The target was dihydrofolate reductase from Chloroflexota.

Target sequence: MKLSILVAMDEREGIGWRNRVPWYLPDDLKRFKQLTMGHHIIVGRKTFESIGRPLVGRRMIVLSRSQHAALAQEVVWADSLEKALTICRVAGENEVFIAGGAEVFRAALPLVQKLYVTRVLTVVEADTFFPPWEEREWQIVFRCYHPADEKHAYAFEFIDYIRQGL

Starting nanobody, numbered sequentially along the chain: QVKLEESGGGLVQAGRSLRLSCAASEHFSSLYVMGWFRQAPGKERESVAVIVVGDDKASYADSVKGRFTISRDNAKKTLYLQMNSLKPEDTAVYYCAAKYSYLNDDWSWGQGTQVTVSS

Backbone model:
């Protein structure tokens, strides 16, 4: 089973401001949907609360140390990343996606083999950042430039990485 | 689940201005993105202007840049579209729309308001 991170970040590796994504990039959202459709997505509780409800066609697992009214939202709760990954393995998953937030990325980053990065070619005000990582430890296997246009205030790149020299 | 209600549409002569308003049933702090879309007869619905609630960063369709301005009043829970130098090709039903989150692709839509620009 492959564990992957899927993240959009600015040029300073900012991922959020006041618990929100600081841009609107509909073609990034389309790519996110295409990559994750039919797969498990693991998110932290705050990220799930920001999403508001389960993503259609994806199996969501929400990481939280406490069990609240999560069953009313028709999602699976797990109190650790290891338990979430076990749920995915038992379900026969072949690729599970970590979609945030920063604490979940930090816990997952040592374990993942693949990063799907959207690099937003600007610097925005951010209070939440992707955890420290060494880009040289990763090999680029896909790169695609997307210009700013009438639907996109910023240009961005899709960059897929695989971990080098395991 | 946010309820959106547009107003301010009507018949207007080319070169004139209109201001559209959209009343929201919730504080904007619960919303992520708001915008105006339009649909002319026999055409697909298209984005006109979109604003990210947190930082007020806006994007505009090329056909309206420099003529239209999106803005909001948080206290009144109201989104605006100022439409200046109106052209007959701006004739459409204008819809207010909102999203709760980036990753969720569900839009909430208003009922729409007709704007008709006569030459």

Every structure here was computed, and every statement about binding is a prediction from those models rather than a measurement.

The first mutant combined Y32G in CDR1 with Y100H in CDR3 and was strongly disfavored by the calculation. In the starting design, which served as the parent, Tyr32 hydrogen-bonded to the backbone of target Trp23, while Tyr100 only grazed target Ser50. The mutant could not be placed reliably on the enzyme. Removing the Tyr32 side chain was a plausible cause, although the two mutations were not separated.

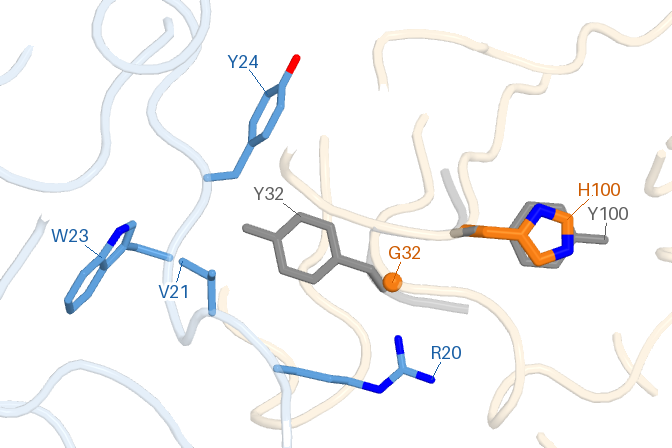
Y32G and Y100H near target Arg20, Val21, Trp23 and Tyr24, with old side chains in gray, new ones in orange and target residues in blue. Only one of the repeated predictions is pictured each time, with dashes for its possible hydrogen bonds; the description keeps to bonds found in a majority of the models.

With L31Y in CDR1 and D106S in CDR3, the modelled interaction became much weaker. Binder Leu31 had used its backbone to hydrogen-bond to target Arg20, and binder Asp106 had formed a salt bridge with target Arg53. No dependable complex emerged. Serine cannot preserve an ion pair, and the larger tyrosine may have disturbed CDR1.

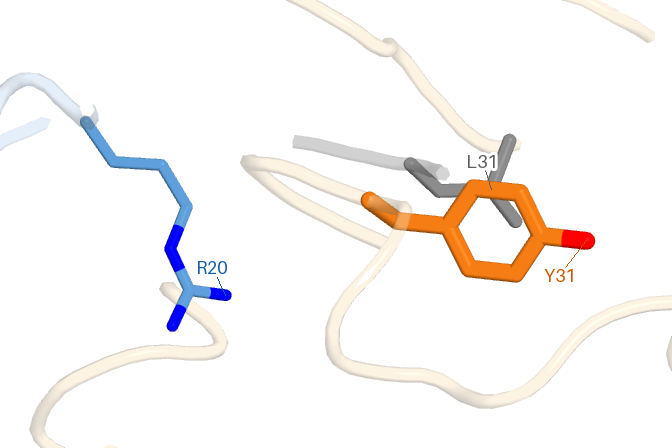
L31Y beside target Arg20.

Pairing K57V in CDR2 with W107F in CDR3 left the prediction essentially unchanged. Lys57 had rested against target Tyr154, whereas the shorter valine only brushed that residue and Ala153. Phe107 kept the contact that tryptophan had made with target Tyr24, suggesting that a smaller aromatic ring sufficed. The parent was retained.

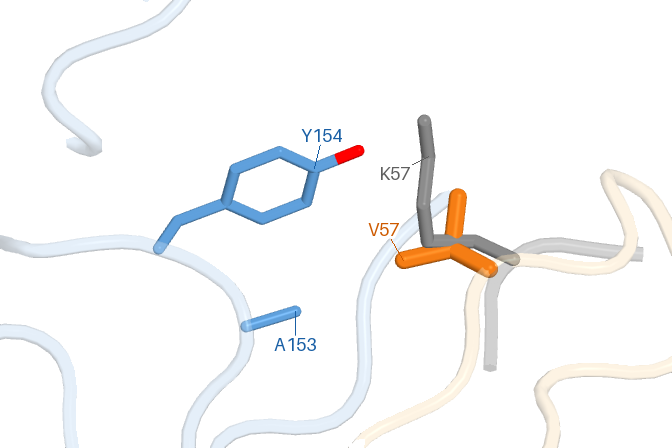
K57V beside target Ala153 and Tyr154.

The predicted effect of S59Y in CDR2 and D105N in CDR3 was strongly negative. Ser59 had lain at the edge of target Glu150 and Lys151, and Asp105 had paired with target Lys33. The mutant had no well-defined binding mode, which could reflect the lost charge, the added bulk or both.

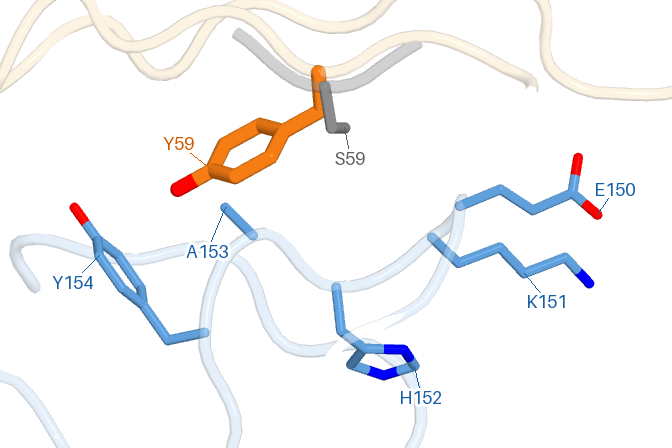
S59Y, superimposed on the parent's pose, with target Glu150, Lys151, His152, Ala153 and Tyr154.

The mutant carrying G54V in CDR2 and N104D in CDR3 was favored by the calculation and became the parent. Gly54 had made no persistent contact, but valine settled against the target loop residues Trp17, Arg18, Arg20 and Pro22. Asn104 had lain against target Leu55, and aspartate instead formed a salt bridge with target Arg53. Elsewhere, binder Tyr32 gained packing against target Trp23 and Tyr24, while several contacts disappeared, including a hydrogen bond from binder Ser101 to the backbone of target Ile51. Added nonpolar contact and charge complementarity could both have contributed.

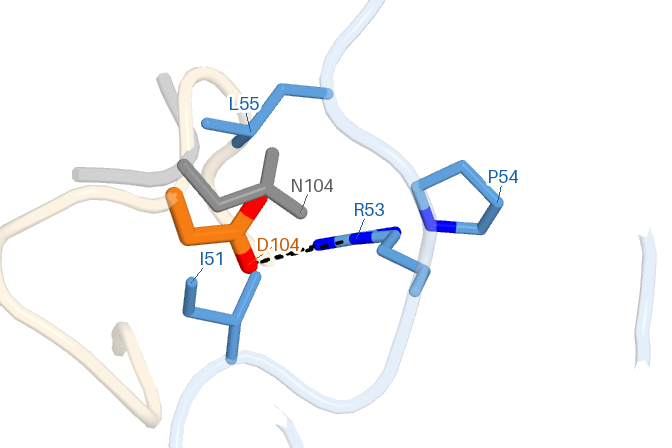
N104D with target Ile51, Arg53, Pro54 and Leu55.

On this parent, the CDR3 mutations S101A and D106E had a neutral predicted effect and were not kept. Alanine lay against target Ser50 and Ile51 as serine had. Glu106 still leaned on target Arg53, but a hydrogen bond from its backbone replaced the salt bridge.

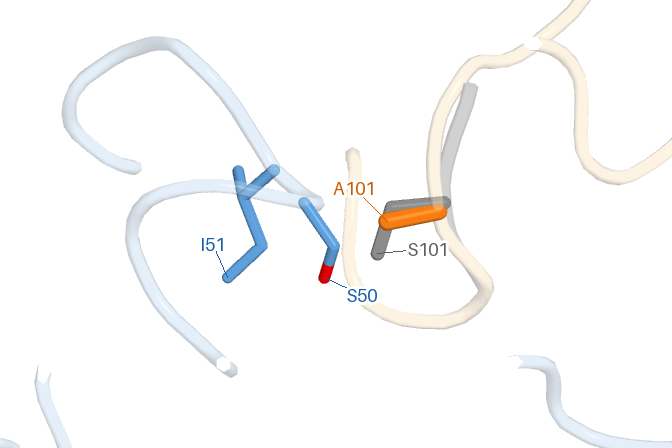
S101A against target Ser50 and Ile51.

S101Q together with D105L made the modelled interaction far weaker. In the parent, Ser101 sat against target Ser50 and Ile51, while Asp105 now touched target Lys33 and formed its salt bridge with target Arg58. No trustworthy arrangement was found for the mutant. Leucine would suit those basic neighbors poorly, and both mutants that neutralized Asp105 fared badly, although each carried another mutation.

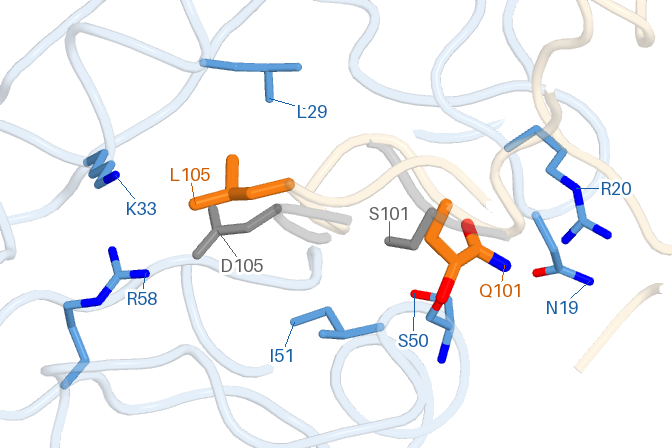
S101Q and D105L with target Asn19, Arg20, Leu29, Lys33, Ser50, Ile51 and Arg58.

S101A alone was neither favored nor disfavored, and serine stayed. Contact with target Ser50 and Ile51 persisted, although binder Asp105 and Asp106 lost their packing against target Lys33 and Arg53, respectively. The serine hydroxyl appeared dispensable in this parent.

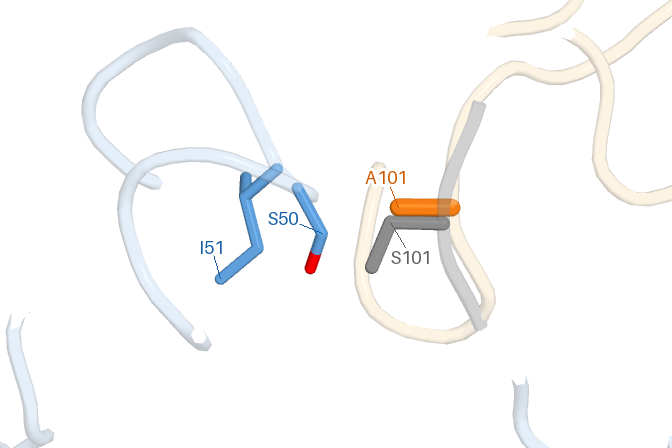
S101A with target Ser50 and Ile51.

D106E by itself made no appreciable difference to the calculation and was set aside. The longer acid again stayed against target Arg53 and traded the salt bridge for a backbone hydrogen bond, apparently an even exchange.

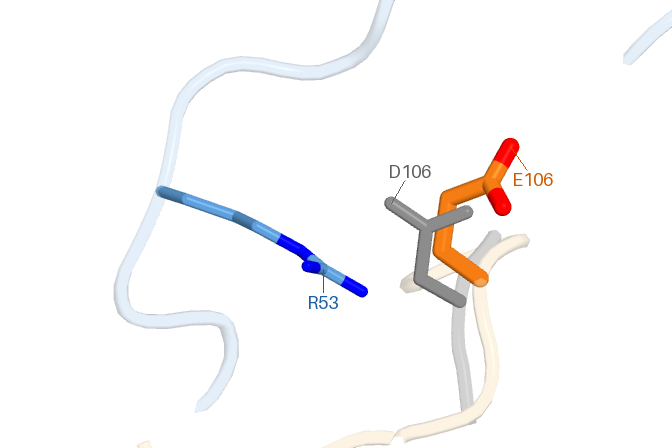
D106E beside target Arg53.

When K57V and D106E were combined, the modelled interaction grew stronger, and both were carried forward. Val57 made only glancing contact with target Ala153 and Tyr154, while Glu106 this time formed the salt bridge with target Arg53. D106E had been neutral alone, as had K57V alongside W107F in the starting design, so the gain may have depended on the combination or on the background. The contacts offered no clear explanation.

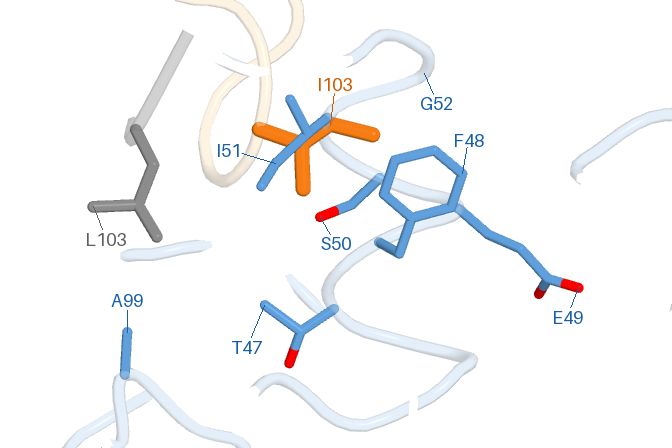
L103I, from the following mutant, superimposed on the parent's pose with target Thr47, Phe48, Glu49, Ser50, Ile51, Gly52 and Ala99.

Before that combination was made, however, L31E and L103I had been tried on the parent that still had Lys57 and Asp106, with a strongly negative predicted effect. Leu103 had nestled against target Phe32 and Ile51, both in helices, and the backbone of Leu31 had bonded to target Arg20. The mutant gave no reliable complex. Isoleucine branches closer to the backbone and may have fitted that nonpolar surface poorly, but the new charge at position 31 could equally have been responsible. Neither was kept, leaving the K57V and D106E mutant to succeed that parent.

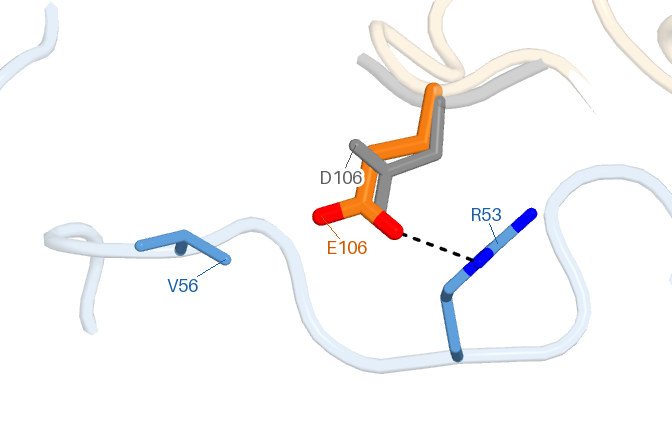
D106E with target Arg53 and Val56.

The single CDR2 mutation D55N had a positive predicted effect and entered the parent. Asp55 had only skirted target Pro22 and Tyr154. Asparagine hydrogen-bonded to the backbone of Pro22, and binder Val57 now rested against Tyr154. An amide can donate a hydrogen bond to a backbone carbonyl, which a carboxylate cannot, and this probably accounted for the gain.

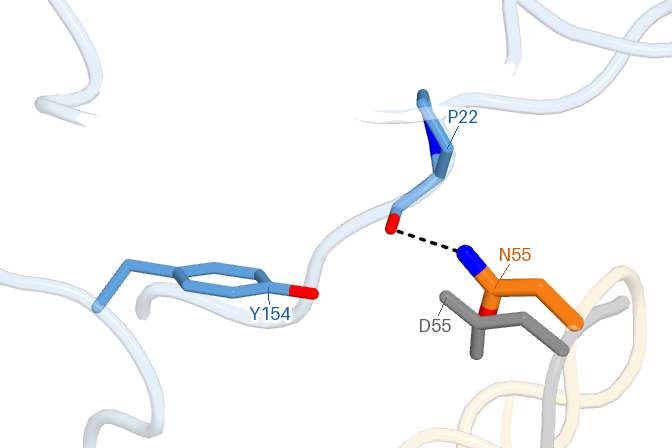
D55N with target Pro22 and Tyr154.

The calculation disfavored Y32L with Y100D. Tyr32 had lain across target Val21, Trp23 and Tyr24 and bonded to the Trp23 backbone, whereas leucine reached only target Arg20. Asp100 gained a salt bridge with target Arg53, but binder Tyr102 lost its hold on target Asp28, and binder Ser30 its backbone bond to Arg20. The new ion pair and a few other added contacts apparently could not make up for these losses.

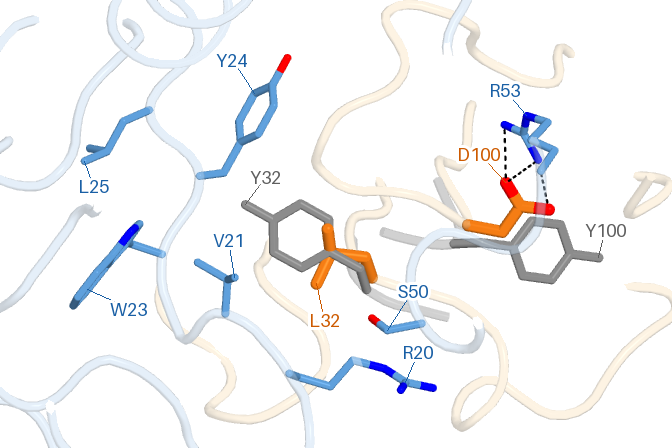
Y32L and Y100D with target Arg20, Val21, Trp23, Tyr24, Leu25, Ser50 and Arg53.

With S59R and S101D, the modelled interaction held steady, and the parent stood. Arg59 reached the backbone of target Asp149 with a hydrogen bond and lay along target His152 and Ala153. Asp101 kept serine's contacts and added a hydrogen bond to target Ser50. Binder Val57, however, lost its packing against target Tyr154. That loss, or the cost of stripping water from the new charges, may have offset the additions.

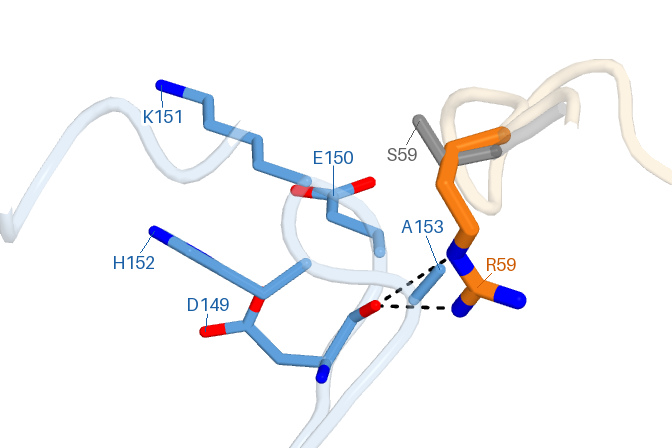
S59R with target Asp149, Glu150, Lys151, His152 and Ala153.

L31D with V54N was heavily disfavored by the calculation and was discarded. Leu31 had by now only grazed target Arg20, and aspartate found no lasting partner. Asn54 formed backbone-directed hydrogen bonds with target Trp17 and Arg20 but gave up valine's contacts with target Arg18 and Pro22. Binder Ser29 also lost its backbone bond to Arg20, although CDR3 gained contacts. The new polar bonds may have been a poor substitute for nonpolar packing, or Asp31 may have unsettled CDR1.

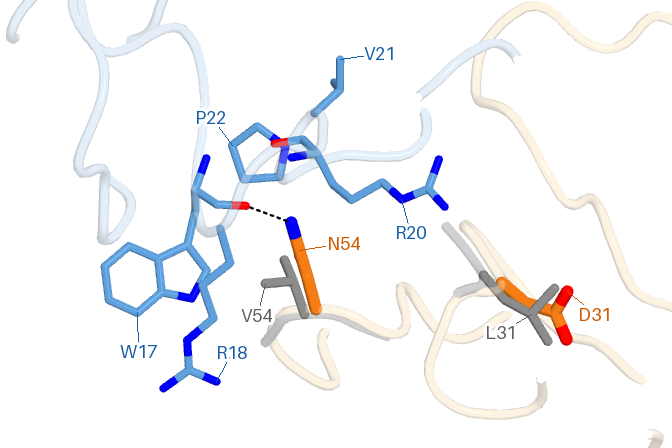
V54N and L31D with target Trp17, Arg18, Arg20, Val21 and Pro22.

The best design carried G54V, D55N, K57V, N104D and D106E. Its interface was modelled with confidence, and its predicted interaction was far stronger than that of the starting nanobody.

Final sequence: QVKLEESGGGLVQAGRSLRLSCAASEHFSSLYVMGWFRQAPGKERESVAVIVVVNDVASYADSVKGRFTISRDNAKKTLYLQMNSLKPEDTAVYYCAAKYSYLDDEWSWGQGTQVTVSS

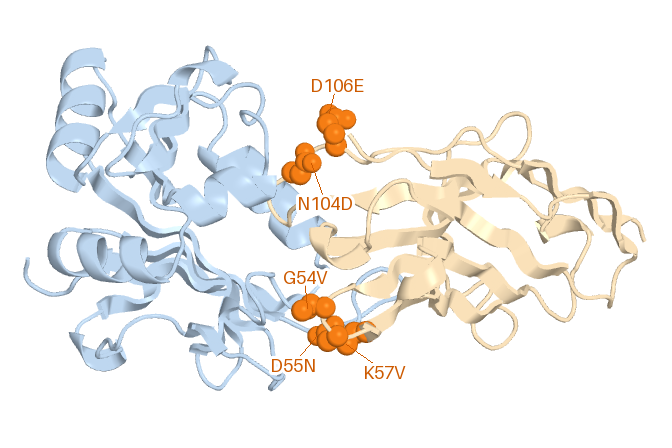
The final complex, with the target in pale blue, the binder in pale orange and side chains that differ from the start as orange spheres.

Overall, the predictions favored a binder that covered the target loop from Trp17 to Tyr24 with aromatic and small nonpolar side chains: Tyr32, Val33, Val50, Val52, Val54 and an aromatic residue at 107. Hydrogen bonds from binder Tyr32, Asn55 and the backbone of Ser29 and Ser30 completed that cover, while Val57 met target Tyr154. In CDR3, Tyr102 bonded to target Asp28, Leu103 lay against target Phe32 and Ile51, and acids at 104 and 105 paired with target Arg53 and Arg58. Binder position 106 accepted either acid, although its salt bridge was not a steady feature of the final model, and position 101 tolerated serine, alanine or aspartate.

The predictions disfavored mutants that replaced binder Leu31, Tyr32, Tyr100 or Leu103, made position 54 polar, removed the charge at 105 or 106, or placed tyrosine at 59 or glutamine at 101. All of these cautions came from double mutants, so none could be assigned with certainty to a single residue.